The surface this binder covers on a bacterial 3'-5' exonuclease is mostly loop, rich in lysines and serines, with a few helical residues alongside. The binder is a 68-residue minibinder that meets it with two helices.

Target sequence: MVIKKTIKKEDIKEMPKVLFPGRIHLVQTPWEAEKAVTYLKKYSLLGIDSETRPSFTKGQSHKVALLQVSSEEDCFLFRLNLTGLTLPIISLLESPSVTKVGLSLRDDFMMLHKRAPFEQHSCIELQEYVRMFGIQDKSLQKIYGILFGEKISKSQRLSNWEAEHLTEPQKQYAATDAWACLNIYNRLQELKVTGDYELEPDEPLTNQESLITNP

Starting binder: EVDEDELEWIIEEKQEEVIEVFAAMQAADDGGSEESRELQAELRQLLRDLAQIKALLERVRARKAARR

Predicted starting complex, target first:
Amino acid sequence: MVIKKTIKKEDIKEMPKVLFPGRIHLVQTPWEAEKAVTYLKKYSLLGIDSETRPSFTKGQSHKVALLQVSSEEDCFLFRLNLTGLTLPIISLLESPSVTKVGLSLRDDFMMLHKRAPFEQHSCIELQEYVRMFGIQDKSLQKIYGILFGEKISKSQRLSNWEAEHLTEPQKQYAATDAWACLNIYNRLQELKVTGDYELEPDEPLTNQESLITNP
Amino acid sequence: EVDEDELEWIIEEKQEEVIEVFAAMQAADDGGSEESRELQAELRQLLRDLAQIKALLERVRARKAARR
Repeated sequence: MVIKKTIKKEDIKEMPKVLFPGRIHLVQTPWEAEKAVTYLKKYSLLGIDSETRPSFTKGQSHKVALLQVSSEEDCFLFRLNLTGLTLPIISLLESPSVTKVGLSLRDDFMMLHKRAPFEQHSCIELQEYVRMFGIQDKSLQKIYGILFGEKISKSQRLSNWEAEHLTEPQKQYAATDAWACLNIYNRLQELKVTGDYELEPDEPLTNQESLITNP
Repeated sequence: EVDEDELEWIIEEKQEEVIEVFAAMQAADDGGSEESRELQAELRQLLRDLAQIKALLERVRARKAARR
């Protein structure tokens, strides 16, 4: 395949929608969190993301409400506003044997650190990893569109992640975002191994040389 | 925290979801069923969020205009 450097929002709008095809597990108690982490620690590679209730008033802030951790088949939605950032969850984030893949992870960990101190290990930042394949876009929707020709919805962005009951669209959106990070990484690893891709060429140097030589 | 172009994209997608949920509600039973009540809750959430995000977009635009 030819990997594009960038993609337009308009091209993404025409793409078929993608949703996480696996099982979604809502984790709302510390006991459920412990069991979920025990299961997840069997994996060497997981996708992660987080959601925070948006602040619409200057000076207002909220703690991170949701941590999503996804394999290819199961996504766990840890409701941190209900469980807190408990020791089992921290142990997963600190585990050097479980690699966590995500997008803009500095922001996610900044918010998680506001709930409890810990040192994350074995993290892969997709915004940097995709650059090795010539991708210049940084948003999940654009990166996914470049690699898969499918669109990840934004319809649940800036929704209330602290709601007593998450809606089915909220759960599906959150799971899709975390799984998509894993799916992007796995696709790029496959392409790296097979070599079955080409980079989109840079703009011709003659355009820049023309500008330099035209007084 | 979120730029103008991103807010516009989110608004467009939420508006599309509103249309889809409303259509699903009209296809469902007129009341009392769990499916109908869930669709009504989804629509109410989307409309509430959409109103807040539109207000945020207007504040972002006003701040940008004031800096010029």

The structures here are computed rather than measured, and so is every effect, which rests on how a structure prediction model scores the interface. Each variant is made from the best design so far, called the reference, and compared with it. All mutations are in the binder.

D49Y, in helix 2, ranks worse than the starting design and is dropped. The original aspartate rests against the target's loop residue S159. A tyrosine ring may be too bulky there, but the model cannot place this variant reliably, so crowding is only an inference.

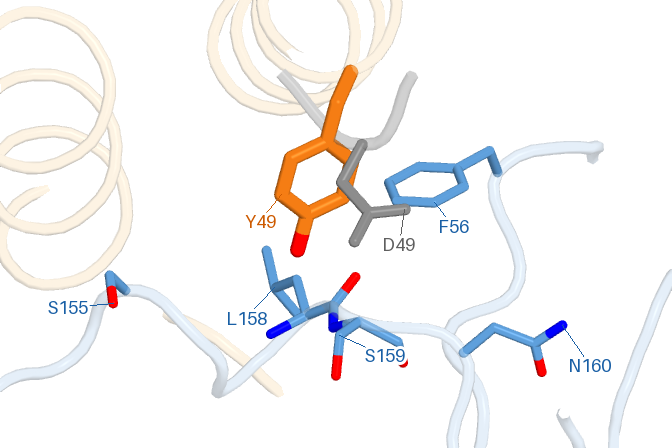
D49Y, with the old side chain in gray, the new one in orange, and target residues including L158, S159 and N160 in blue. Here and below, any dashes link polar atoms that lie close in one sampled model; the text follows the consensus of the predictions, so the two can differ.

L56F, further along helix 2, has a positive predicted effect and gives a new reference. Both the leucine and the phenylalanine lie against a target phenylalanine that happens to share their number, F56. With the partner unchanged, the likely benefit is the broader surface that one aromatic ring offers another.

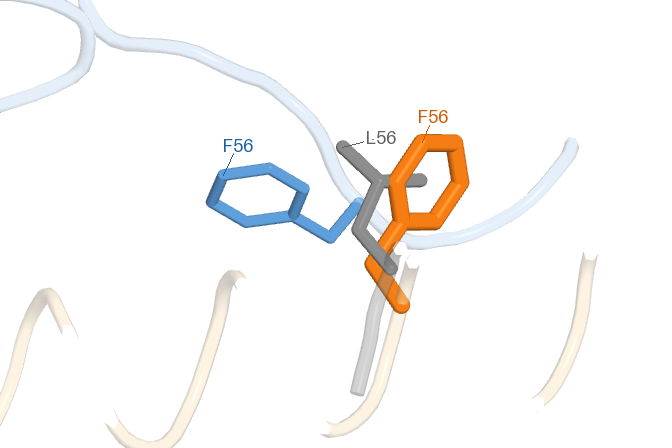
L56F on the binder, beside the target's F56.

In helix 1, E13D is predicted to boost binding, and it is carried forward. Like the glutamate, the aspartate hydrogen bonds to the backbone of target K154 and sits against target K154 and S155. What is new is a nearby salt bridge, from binder E16 to target K151. Shortening the acid by one carbon may let the helix settle against this loop while preserving the negative charge.

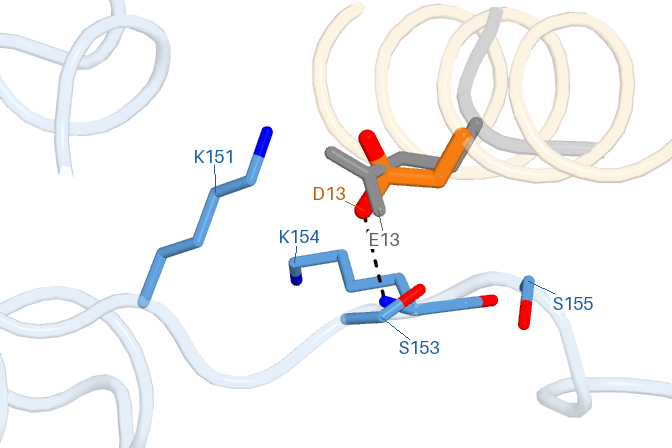
E13D with target residues K151, S153, K154 and S155.

Q52E leaves the ranking about where it was, so the reference stands. This helix 2 position touches target F56 as either an amide or an acid. The two are nearly the same shape, and the added charge finds no salt bridge partner.

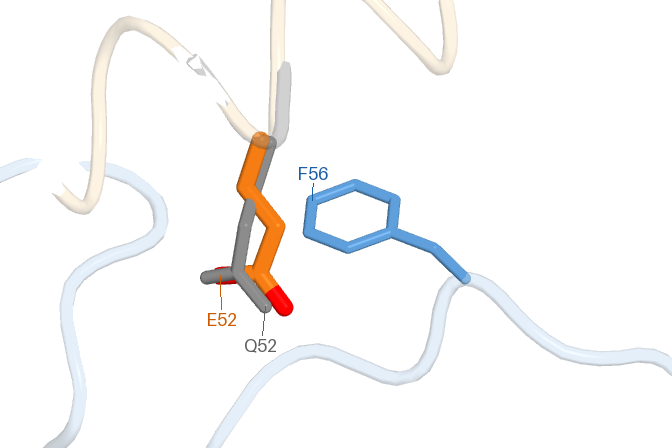
Q52E next to target F56.

The combination L7A/D13K/F56L is far inferior by the score and is discarded. In the reference, binder L7 only grazes target L158, D13 bonds to the backbone of target K154, and the binder's F56 meets the target's. The variant has no dependable pose. It undoes the earlier aromatic gain and puts a positive charge beside a target lysine, both plausible costs, though the loss cannot be divided among the three mutations.

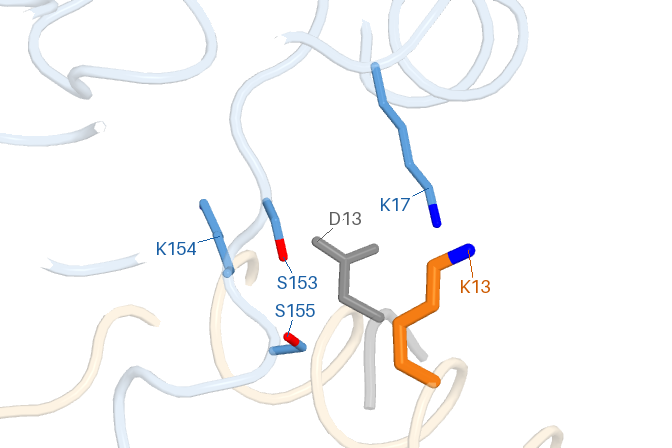
D13K among target residues K17, S153, K154 and S155.

For E17L/Q45L/F56V, the predicted effect is negative, and none of the three is kept. Leucine at 17, in helix 1, still leans on target S155. In helix 2, Q45 hydrogen bonds to target Q156 and T167 and touches Q170, whereas leucine merely brushes T167. Valine at 56 still reaches target F56, but with a smaller side chain. Lost polar contacts, reduced packing or both could be responsible.

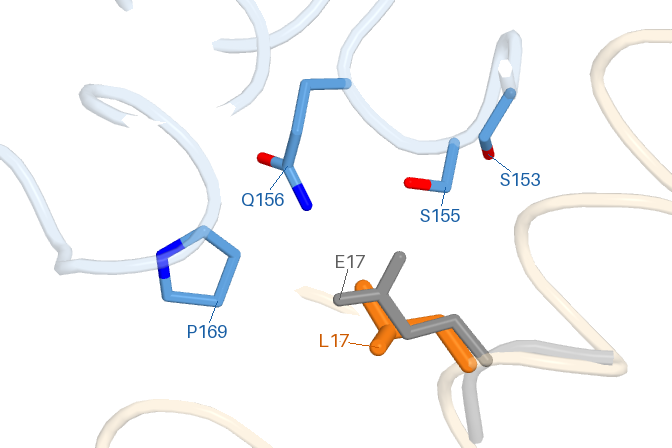
E17L with target residues S153, S155, Q156 and P169.

E6Q/I10K/E42Y is predicted to destabilize the complex severely, leaving the reference in place. On helix 1, E6 forms salt bridges with target K154 and R157, while I10 nestles against those residues and L158. On helix 2, E42 lies against target T167 and P169. The variant's placement is too uncertain to read contacts from. Removing an acid and adding a lysine beside a basic loop is probably unfavorable, although the tyrosine may contribute too.

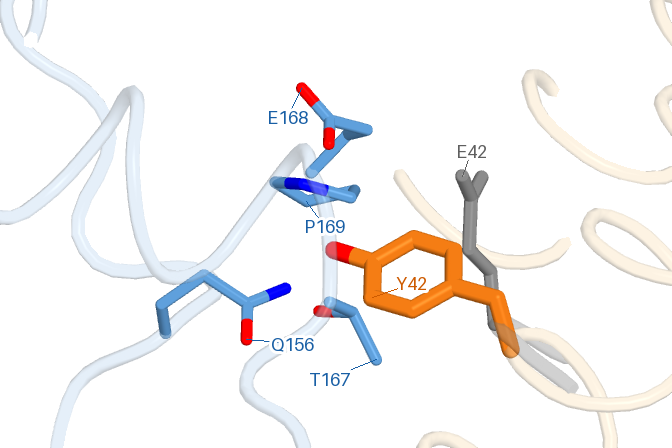
E42Y, with the variant laid onto the reference's pose, near target Q156, T167, E168 and P169.

D49N ranks about level with the reference and is not adopted. Asparagine keeps the contact with target S159 and adds a hydrogen bond to the backbone of target L158. Meanwhile, binder Q45 trades its hydrogen bond with target Q156 for one with Q170, against which it no longer packs. Taken with D49Y, this suggests that size matters more than charge at position 49.

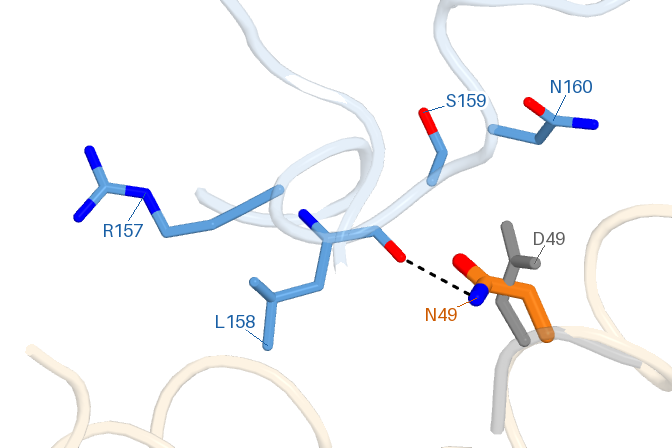
D49N beside the target stretch from R157 to N160.

With I10W, predicted binding diminishes sharply, and the isoleucine stays. It fits against target K154, R157 and L158, where the long lysine and arginine side chains offer hydrocarbon surface as well as charge. The model finds no convincing arrangement with tryptophan, which probably needs more room than this spot provides.

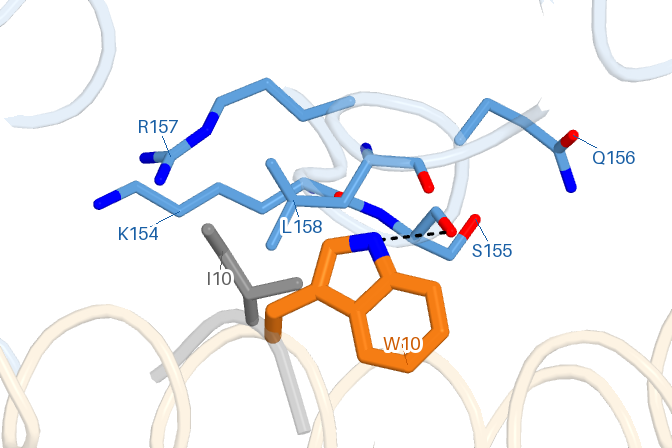
I10W facing the target stretch from K154 to L158.

K14Q/E17V/E42D is superior by the score and becomes the reference. Glutamine at 14, in helix 1, stays against target S155 but gives up the lysine's hydrogen bonds to the backbone of S155 and R157. Valine at 17 touches target P169 as well as S155. Aspartate at 42 remains on target T167, leaves P169 and bonds to the backbone of E168.

Elsewhere, binder L46 gains packing with target P169, binder E6 with target K154, and binder Q45 with target T167. Q45 also loses its hydrogen bonds to target Q156 and T167, and binder W9 loses touch with target K142. Nonpolar cover for the proline may outweigh the lost bonds, but no single mutation can be credited.

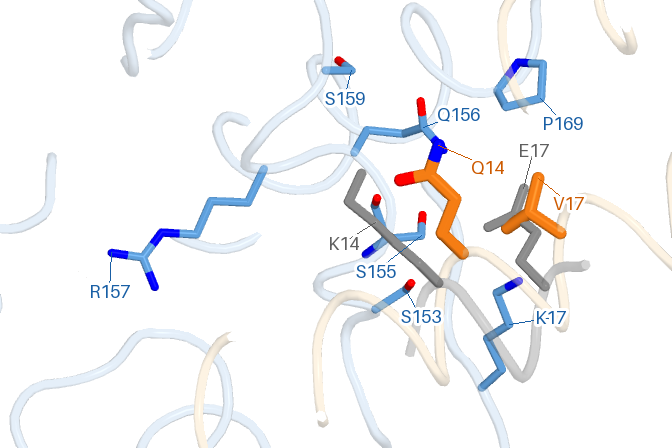
K14Q and E17V with target residues including S155, R157 and P169.

D13N ranks worse, so the aspartate is retained. Asparagine makes the same backbone hydrogen bond to target K154 and the same contacts with K154 and S155, so these do not explain the drop. Since the two side chains are so alike in shape, the likeliest cause is the loss of negative charge near the target's lysines.

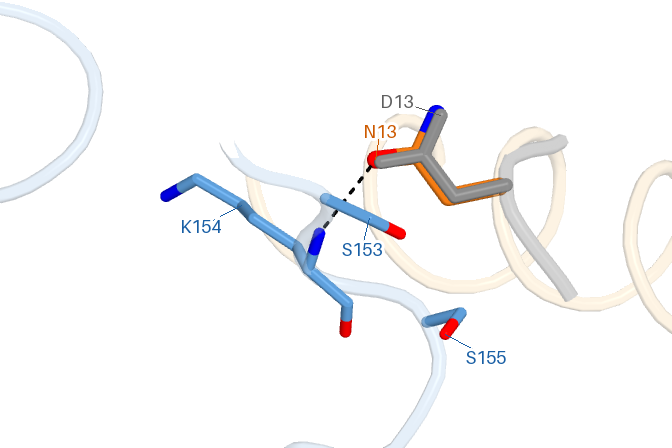
D13N with target residues S153, K154 and S155.

Made on the current reference, Q52E again has a neutral predicted effect and is left out. Either side chain lies against target F56. The same result in two backgrounds suggests that this contact is indifferent to the choice of amide or acid.

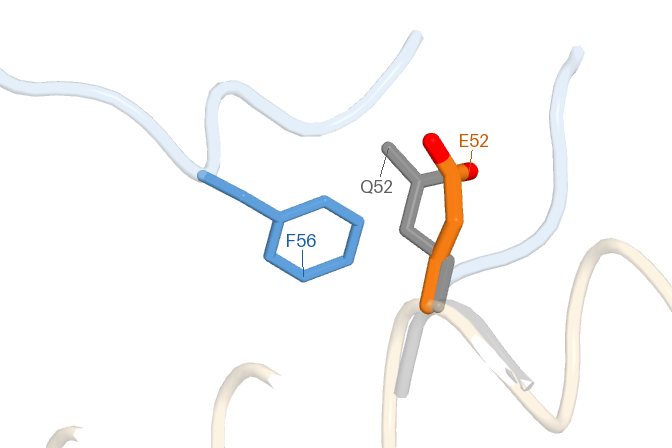
The Q52E mutation and the target's F56.

The predicted effect of E6I/E12Q/D13S is strongly negative, and the variant is set aside. It strips three acids from helix 1: E6, which pairs with target K154 and R157; E12, which pairs with target K9; and D13, which bonds to the backbone of target K154. No trustworthy pose emerges. Weaker attraction to a basic surface is a reasonable reading, though each mutation's share is unknown.

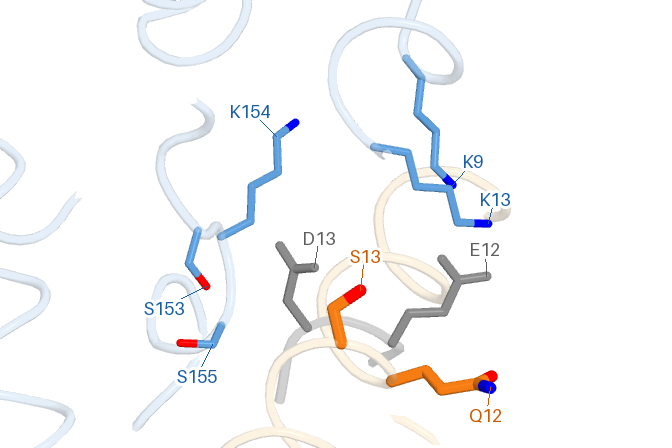
E12Q and D13S, with the variant laid onto the reference's pose, near target K9, K13 and S153 to S155.

V21F, in helix 1, ranks far worse and is not kept. The valine makes only glancing contact with target P169, so the position might seem to have room to spare. Yet with phenylalanine the model cannot settle on a binding arrangement. The ring may crowd the proline or disturb the binder's own helices.

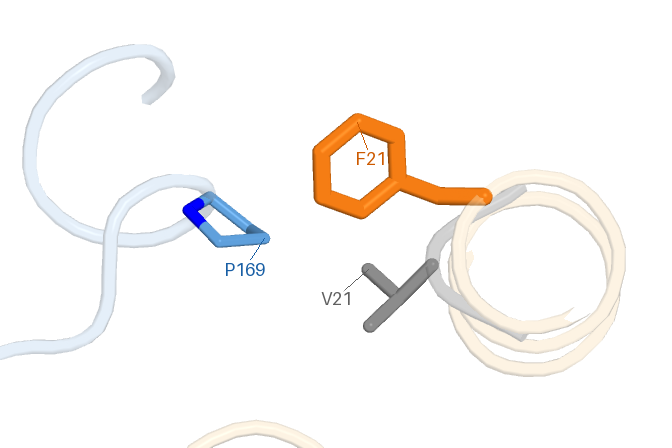
V21F, with the variant laid onto the reference's pose, beside target P169.

E34P makes essentially no difference by the score, and the reference is unchanged. Neither residue at this helix 2 position has a lasting contact with the target. Proline often disrupts helices, but any local effect here appears not to reach the interface.

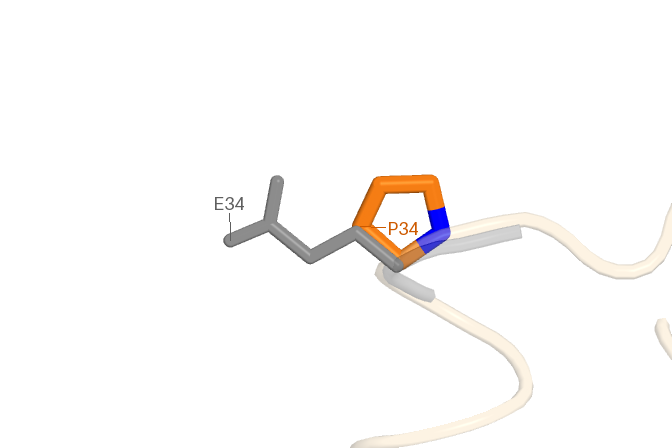
E34P, with no target residue close enough to draw.

The best design overall carries E13D/K14Q/E17V/E42D/L56F. It ranks far better than the start, and its interface is predicted with confidence.

Final binder: EVDEDELEWIIEDQQEVVIEVFAAMQAADDGGSEESRELQADLRQLLRDLAQIKAFLERVRARKAARR

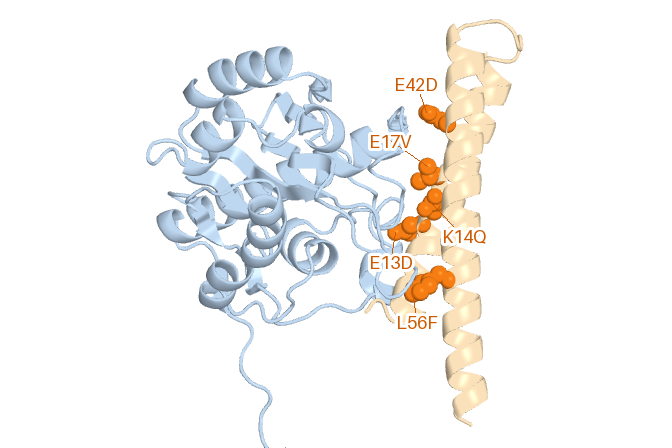
The final complex, with the target in pale blue, the binder in pale orange and the side chains that differ from the start as orange spheres.

On helix 1, the predictions favor acids facing the target's basic residues. Binder E6 pairs with target K154 and R157, E12 with target K9, and E20 with target K17. At position 13, aspartate is preferred over both the longer glutamate and the neutral asparagine. Among these acids, I10 supplies a compact hydrophobic contact with the target loop, and W9, never varied, lies against target K9, I12, Q141 and K154.

On helix 2, they favor an aromatic ring at 56 against target F56 and a small polar side chain at 49, while 52 accepts glutamine or glutamate. Binder V17 and L46 on target P169, with D42 bonded to the adjacent target backbone, are supported only as part of a combined change. The predictions argue against large rings at binder positions 10, 21 and 49, and against combinations that remove acids from helix 1 while setting a lysine opposite the target's basic loop.